# A nanobody against a DUF4864 protein from Hahella

A site made mostly of β-strands asks a binder to fit its loops against a firm surface of mixed chemistry. On this DUF4864 domain-containing protein from Hahella, valines and glycines lie among tyrosines, a histidine and glutamates, so covering nonpolar surface also means accommodating polar groups. All structures and binding outcomes here are computed, and none is measured experimentally.

Target sequence: MKLYHYCIWLSLTLAVPAVSAWGSEEEQIVERELIIDVIKTQIEAFRTDDVLTAFMQASPGVKRNLITAENFINMVRYHYTAVYRPQSVTYLEMEVAEPYRVQHLMIIGPEGYGWDAYFVMEQQSDGRWTIGGVHLVKRDDIPV

Starting nanobody (VHH): EVQLVESGGGLVQAGGSLRLSCVASGITSNQPWMAWYRQPPGNERDWVATIVARVRDYADSVKGRFTVSRDNAKNTLYLQMNSLEPEDTATYYCWDQNNGIWGQGTLVTVSS

A model of the two together, with the target as the first chain:
Amino acid sequence: MKLYHYCIWLSLTLAVPAVSAWGSEEEQIVERELIIDVIKTQIEAFRTDDVLTAFMQASPGVKRNLITAENFINMVRYHYTAVYRPQSVTYLEMEVAEPYRVQHLMIIGPEGYGWDAYFVMEQQSDGRWTIGGVHLVKRDDIPV
Amino acid sequence: EVQLVESGGGLVQAGGSLRLSCVASGITSNQPWMAWYRQPPGNERDWVATIVARVRDYADSVKGRFTVSRDNAKNTLYLQMNSLEPEDTATYYCWDQNNGIWGQGTLVTVSS
């Protein structure tokens, strides 16, 4: 009984270094889930024309620059149509760029074109993630 | 106060190369989203290149010729411009998206 018990404990102890690596990876997975929830909230708010909820997901810097939710939604309608009215959204990898996170999306826009969207995420002092901006890259989906 | 200062512009023959630098000062954190724009004489500012974390994106007119990069330790954004053409003549501006600020610009003149 003692030898069997010690052998089990030694095996678990030898796995501890792998657990340390997994702890950092698990933290990024939880963080990515929180970030995706913020992005989903904003995209759903656009879909339902809930302009105030969409604006609330934006960072303080974006809010200061645009001043009102009306200015914000007009900017999004004019320059970010794929995010405003997506046909589909796929959440891809997240990159760490301390203190920021960059969440990569693939978006099919309302005209059927594909876009890579890079959401630059800013964490506030209360721990909430906010959207600092979106860079869109149009995919070359038209064959030669 | 956050400031951007571009340098490295000048006169160059077609087919030549230049490296532009944009030094950021007064910034308290890394800025994952920076860009280069250019303003040809008598025209609007046109987008040239963007860096978002590790992602690099280029206008079609400069793809394969220009390379954006940065050194976070020096708070410096670079634009390596190769195979320059007369159409690349412009004032080149650095942009910091998160602070919403422009540099003062550096003039690039490409002669034939």

Residues are numbered sequentially along each chain, not by an antibody scheme. Every mutation is in the binder and is made on the running best, initially the starting nanobody.

## The strands around target His135 and Glu95

Thr50→Trp replaces a small CDR2 residue that rests against target His135. The variant's predicted grip on the target is far looser than before. It has no reliable modelled placement, which suggests that an indole is too bulky here.

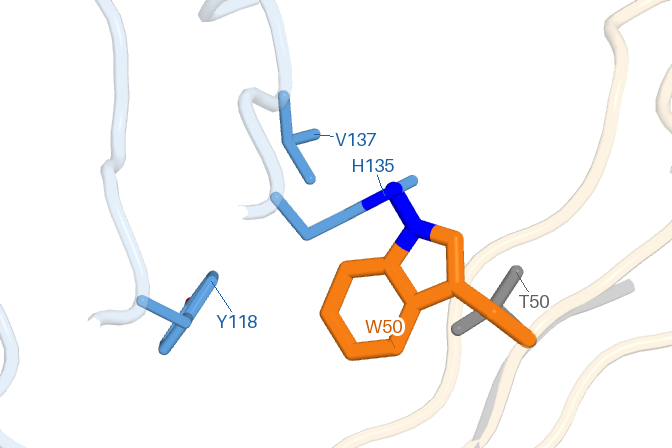
Thr50→Trp near target Tyr118, His135 and Val137, with the old side chain gray, the new one orange and target residues blue. Each close-up shows one of several predicted models, with close polar atoms joined by dashes; a bond that most other predictions lack is treated as absent in the text.

Trp33→Tyr + Val55→Arg + Asp57→Arg spans CDR1 and CDR2. Trp33 covers target Val120, Gly133, Val134 and His135, Val55 meets target Tyr118, and Asp57 hydrogen-bonds to target His135 while touching Val137. This variant is predicted to bind much worse. Its position on the target is uncertain. Reversing the charge beside the histidine could be costly, but no single mutation can be blamed.

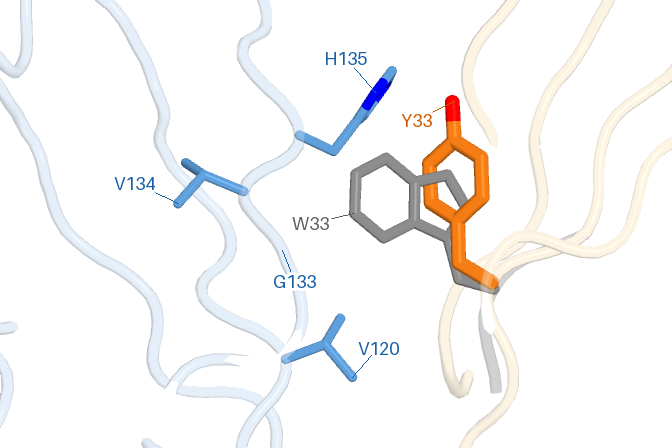
Trp33→Tyr by target Val120 and Gly133 to His135, with the variant laid onto the earlier design's pose.

Thr50→Leu + Ala53→Tyr + Asp57→Met changes two neighbours of target His135 and an alanine that touches target Glu95. If these go ahead, the running best is expected to remain by far the better binder. No dependable complex emerges. Added bulk and the loss of the aspartate's hydrogen bond are both plausible causes.

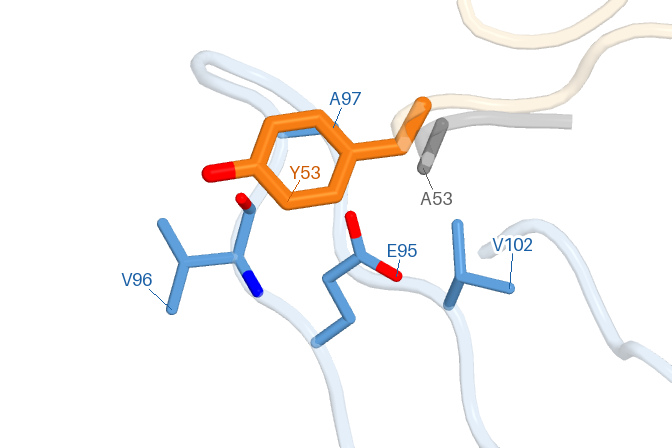
Ala53→Tyr near target Glu95, Val96, Ala97 and Val102, with the variant overlaid on the earlier design's pose.

Ala53→Arg alone puts a positive charge where the alanine meets target Glu95. The modelled grip is much looser. The variant finds no settled position, so the long side chain may cost more in fit than it offers in charge pairing.

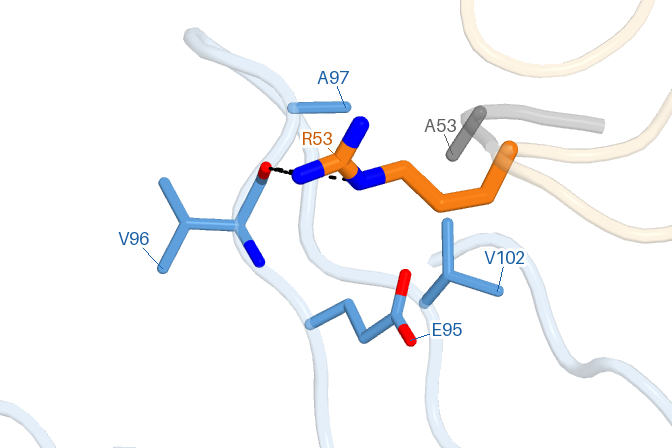
Ala53→Arg beside target Glu95, Val96, Ala97 and Val102.

## CDR1 and CDR2, from target Pro99 to Val137

Ser29→Tyr enlarges a CDR1 residue that only grazes target Pro99. The variant is predicted to bind about equally well, and the running best stands. The tyrosine makes no lasting contact, and binder Val52 loses touch with target Val102. The ring probably adds little because it stays outside the interface.

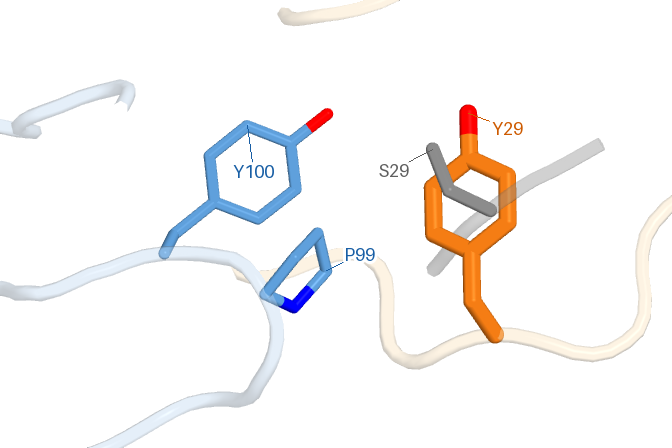
Ser29→Tyr near target Pro99 and Tyr100.

Ser29→Ile + Asn30→Leu + Val55→Thr makes CDR1 greasier and CDR2 more polar. Ser29 brushes target Pro99, Asn30 skims target Glu98 to Tyr100, and Val55 leans on target Tyr118. With these mutations, the running best keeps a large predicted lead. The variant cannot be placed reliably, and the modest old contacts do not explain so large a loss.

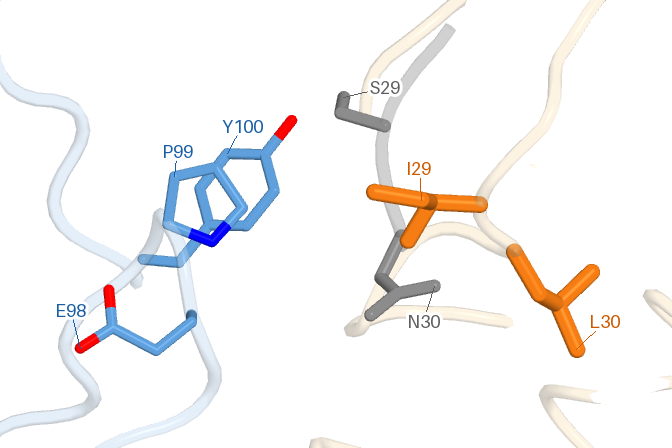
Ser29→Ile + Asn30→Leu near target Glu98, Pro99 and Tyr100, with the variant laid onto the earlier design's pose.

Val52→Asn puts an amide where the valine sits against target Val102 and His135. The computed grip is far looser. No clear binding arrangement remains, perhaps because a polar group is poorly satisfied in this partly nonpolar spot.

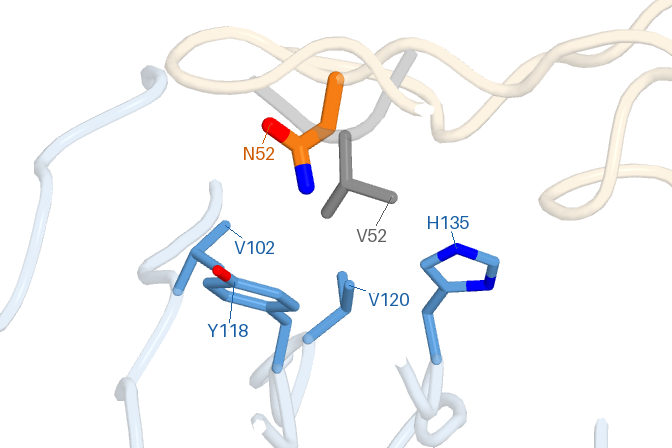
Val52→Asn among target Val102, Tyr118, Val120 and His135, with the variant overlaid on the earlier design's pose.

Ser29→Asp + Pro32→Ala + Asp57→Leu alters the serine near target Pro99, the proline against target Tyr100 and the aspartate bonded to target His135. Predicted binding is much worse. The variant has no trustworthy placement. Losing the proline's rigidity or the aspartate's hydrogen bond could each account for this.

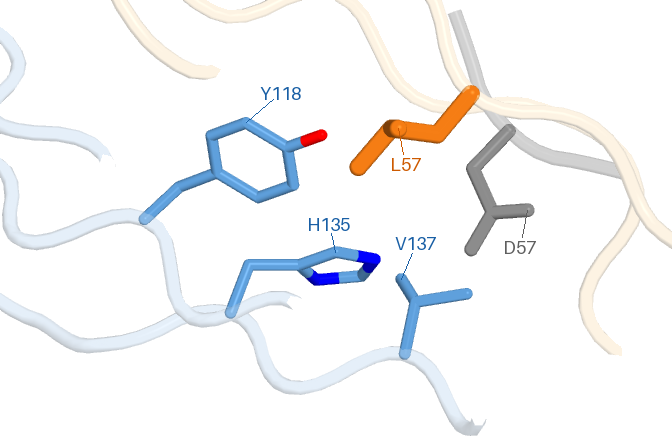
Asp57→Leu near target Tyr118, His135 and Val137.

## The Tyr100 and Glu95 sides of the target

Asn98→Leu changes a CDR3 residue whose partner is target Tyr100. If it goes ahead, the running best is predicted to be outperformed by a wide margin, so this design takes its place. Leucine keeps the tyrosine contact and also reaches target Val120, Glu122 and Gly132. In CDR1, Gln31 now meets target Tyr100 and Pro32 meets target Ala97. The likely reason is that leucine covers nonpolar surface without having to strip water from an amide.

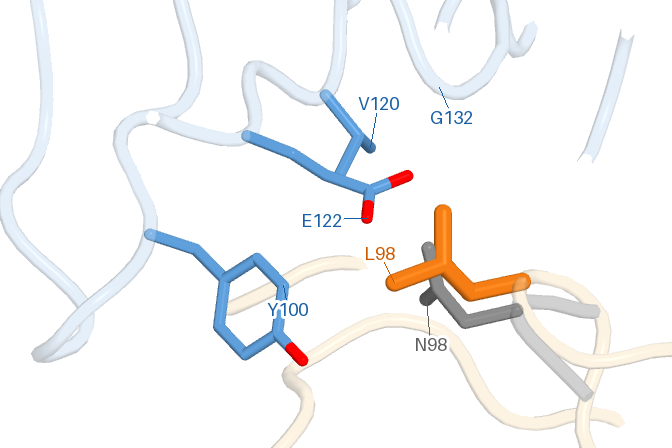
Asn98→Leu among target Tyr100, Val120, Glu122 and Gly132.

Asn30→Met + Val52→Ile + Arg54→Lys is built on the Leu98 design. Asn30 grazes target Glu98 and Tyr100, Val52 touches target Val102 and His135, and Arg54 holds target Glu95 through a salt bridge and a backbone hydrogen bond. The predicted grip is looser than before.

Met30 finds no steady partner, Ile52 keeps the valine's contacts, and Lys54 retains the backbone bond but not the salt bridge. Binder Gln31 gains a hydrogen bond to target Tyr100, while binder Leu98 leaves target Glu122. The missing salt bridge is a plausible cause, though it is not tested separately.

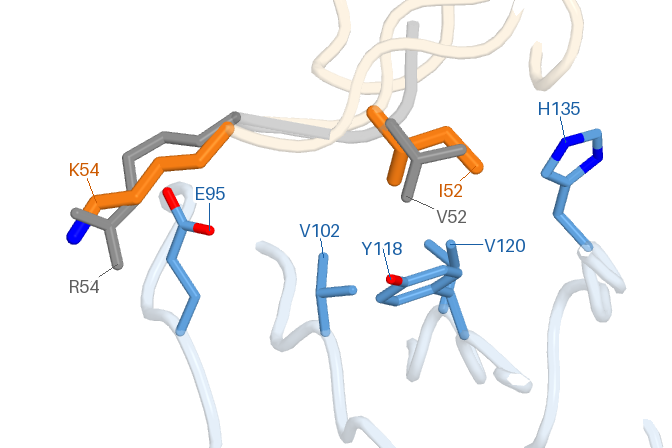
Val52→Ile + Arg54→Lys near target Glu95, Val102, Tyr118, Val120 and His135.

Ser29→Glu + Trp33→Phe + Ala53→Gly comes next. In the running best, Ser29 has no steady contact, Trp33 lies over target Val120 and Gly133 to His135, and Ala53 touches target Glu95. The variant is predicted to bind better and becomes the running best.

Glu29 lies against target Pro99 and Tyr100, Phe33 keeps the tryptophan's partners, and Gly53 only skims target Glu95 and Val102. Binder Gln31 hydrogen-bonds to target Tyr100, binder Gln97 bonds to the backbone of target Gly132, and binder Asp57 adds packing against target His135. Binder Pro32 loses target Ala97, and binder Val52 loses target Val102. Smaller residues at 33 and 53 may let the loops settle better, but the credit belongs to the set.

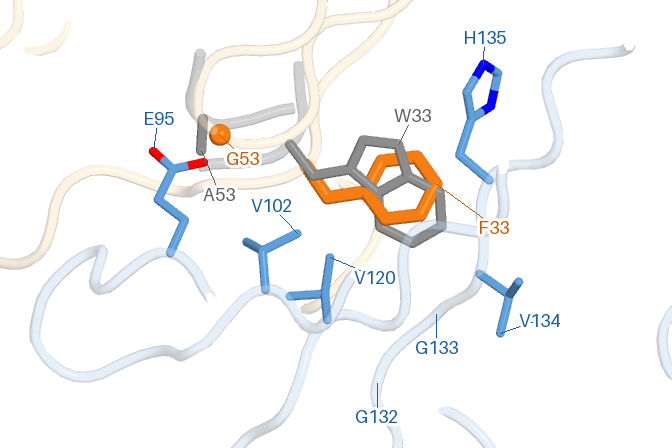
Trp33→Phe + Ala53→Gly by target Glu95, Val102, Val120 and Gly132 to His135.

## Target His135 and the flanking contacts

Glu29→Met + Thr50→Leu + Val52→Thr changes the glutamate against target Pro99 and Tyr100, along with two residues touching target His135. With these in place, the running best is expected to be much the better binder. The variant's placement is unresolved. This fits the earlier losses with bulk at 50 and polarity at 52, without separating them.

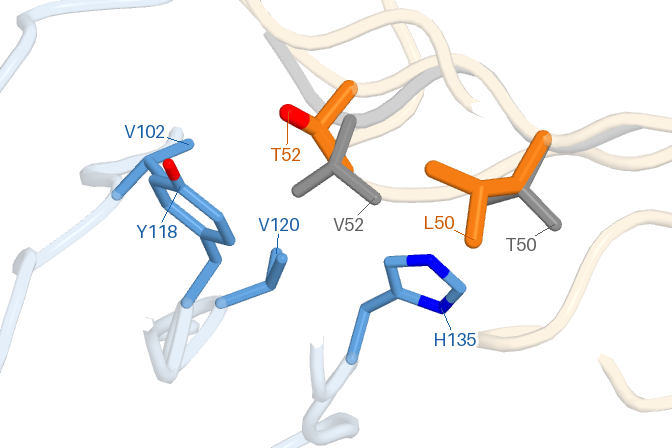
Val52→Thr + Thr50→Leu near target Val102, Tyr118, Val120 and His135, with the variant laid onto the earlier design's pose.

Gly53→Arg adds a long side chain where glycine lightly brushes target Glu95 and Val102. The modelled grip is looser. The arginine forms a salt bridge with target Glu95, bonds to the backbone of target Val96 and touches target Ala97, which binder Pro32 also regains. However, binder Arg54 loses its backbone bond to target Glu95, Gln31 its bond to target Tyr100, and Glu29 its contact with target Pro99. As with Ala53→Arg, making room for arginine seems to disturb the wider fit.

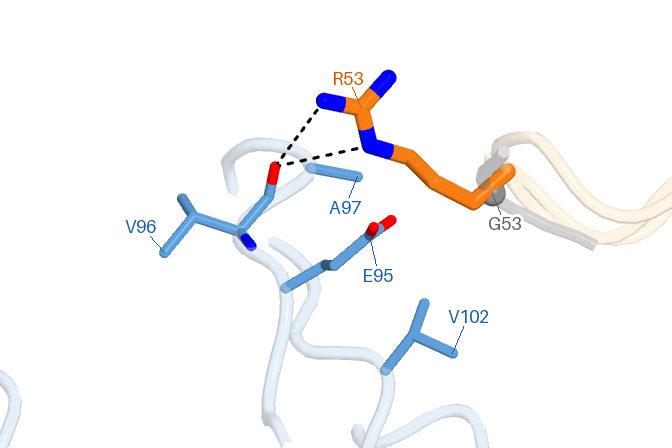
Gly53→Arg beside target Glu95, Val96, Ala97 and Val102.

Thr50→Phe offers an aromatic ring where threonine touches target His135. The variant is predicted to bind far worse. Phenylalanine still contacts the histidine, and binder Val52 gains target Tyr118, but binder Pro32 leaves target Val120 and binder Gln97 loses its bond to target Gly132. The ring probably wedges the surfaces apart, consistent with the tryptophan and leucine designs.

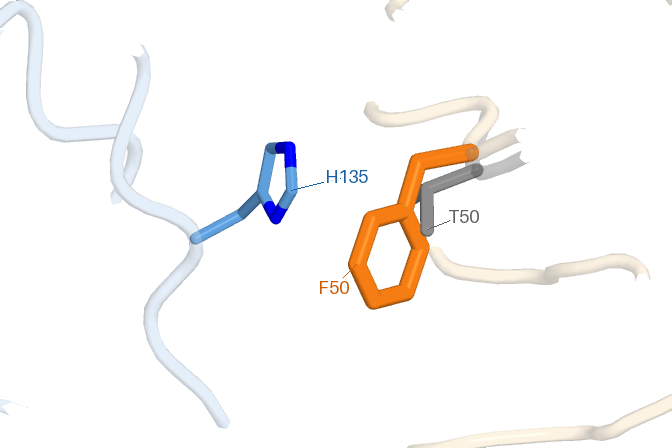
Thr50→Phe next to target His135.

Phe33→Asn + Val52→Phe + Leu98→Phe changes the ring over target Val120 and Gly133 to His135, the valine against target His135, and the leucine spanning target Tyr100, Val120, Glu122 and Gly132. If these go ahead, the running best stays far ahead in predicted binding. No convincing complex forms in the model. Lost aromatic cover at 33 and crowding at 52 or 98 are all possible causes.

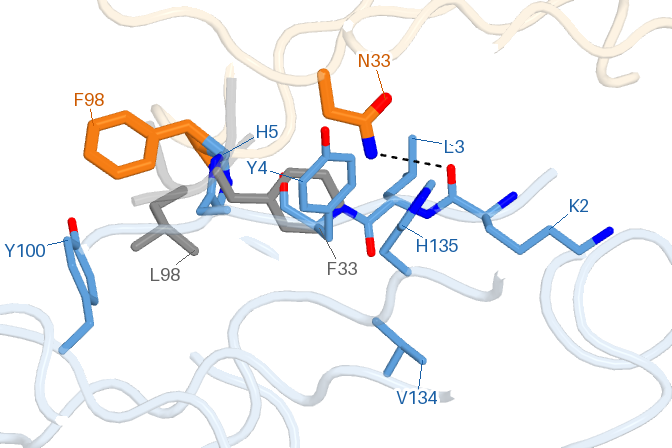
Leu98→Phe + Phe33→Asn, with target Lys2 to His5, Tyr100, Val134 and His135.

## The whole interface

The best design overall carries Ser29→Glu + Trp33→Phe + Ala53→Gly + Asn98→Leu. It is predicted to bind far better than the starting nanobody, with a confidently modelled interface.

Final sequence: EVQLVESGGGLVQAGGSLRLSCVASGITENQPFMAWYRQPPGNERDWVATIVGRVRDYADSVKGRFTVSRDNAKNTLYLQMNSLEPEDTATYYCWDQLNGIWGQGTLVTVSS

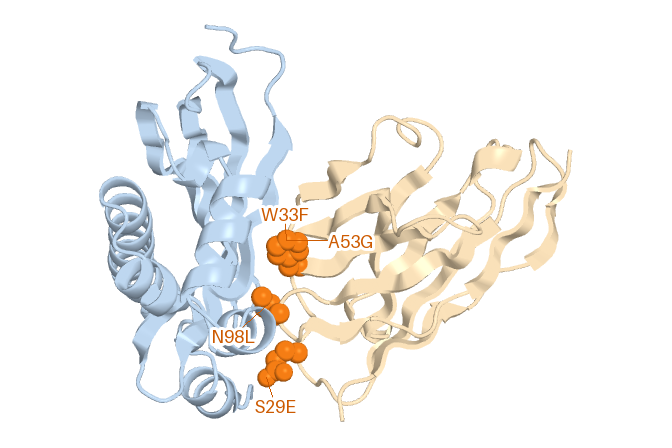
The final complex, with the target pale blue, the binder pale orange and side chains that differ from the start as orange spheres.

The predictions favor nonpolar cover around target Tyr100, Val120 and Gly132 to Val134. Leucine at binder position 98 has the clearest support, alongside an aromatic ring at 33 and proline at 32. Binder Glu29 adds contact at the edge, and Gln31 and Gln97 supply hydrogen bonds.

Around target His135, they favor a small threonine at binder position 50, a compact hydrophobe at 52 and a hydrogen-bonding aspartate at 57, with binder Trp47 and Val55 lying against target His135 and Tyr118 respectively. Target Glu95 appears best served by arginine at 54 with a very small residue at 53. The preferences at 29, 32, 33, 54, 55 and 57 rest only on combined mutations and are less certain.

The clearest things to avoid, as predicted, are large rings at 50, asparagine at 52 and arginine at 53, where even a new salt bridge does not make up for the disturbed fit.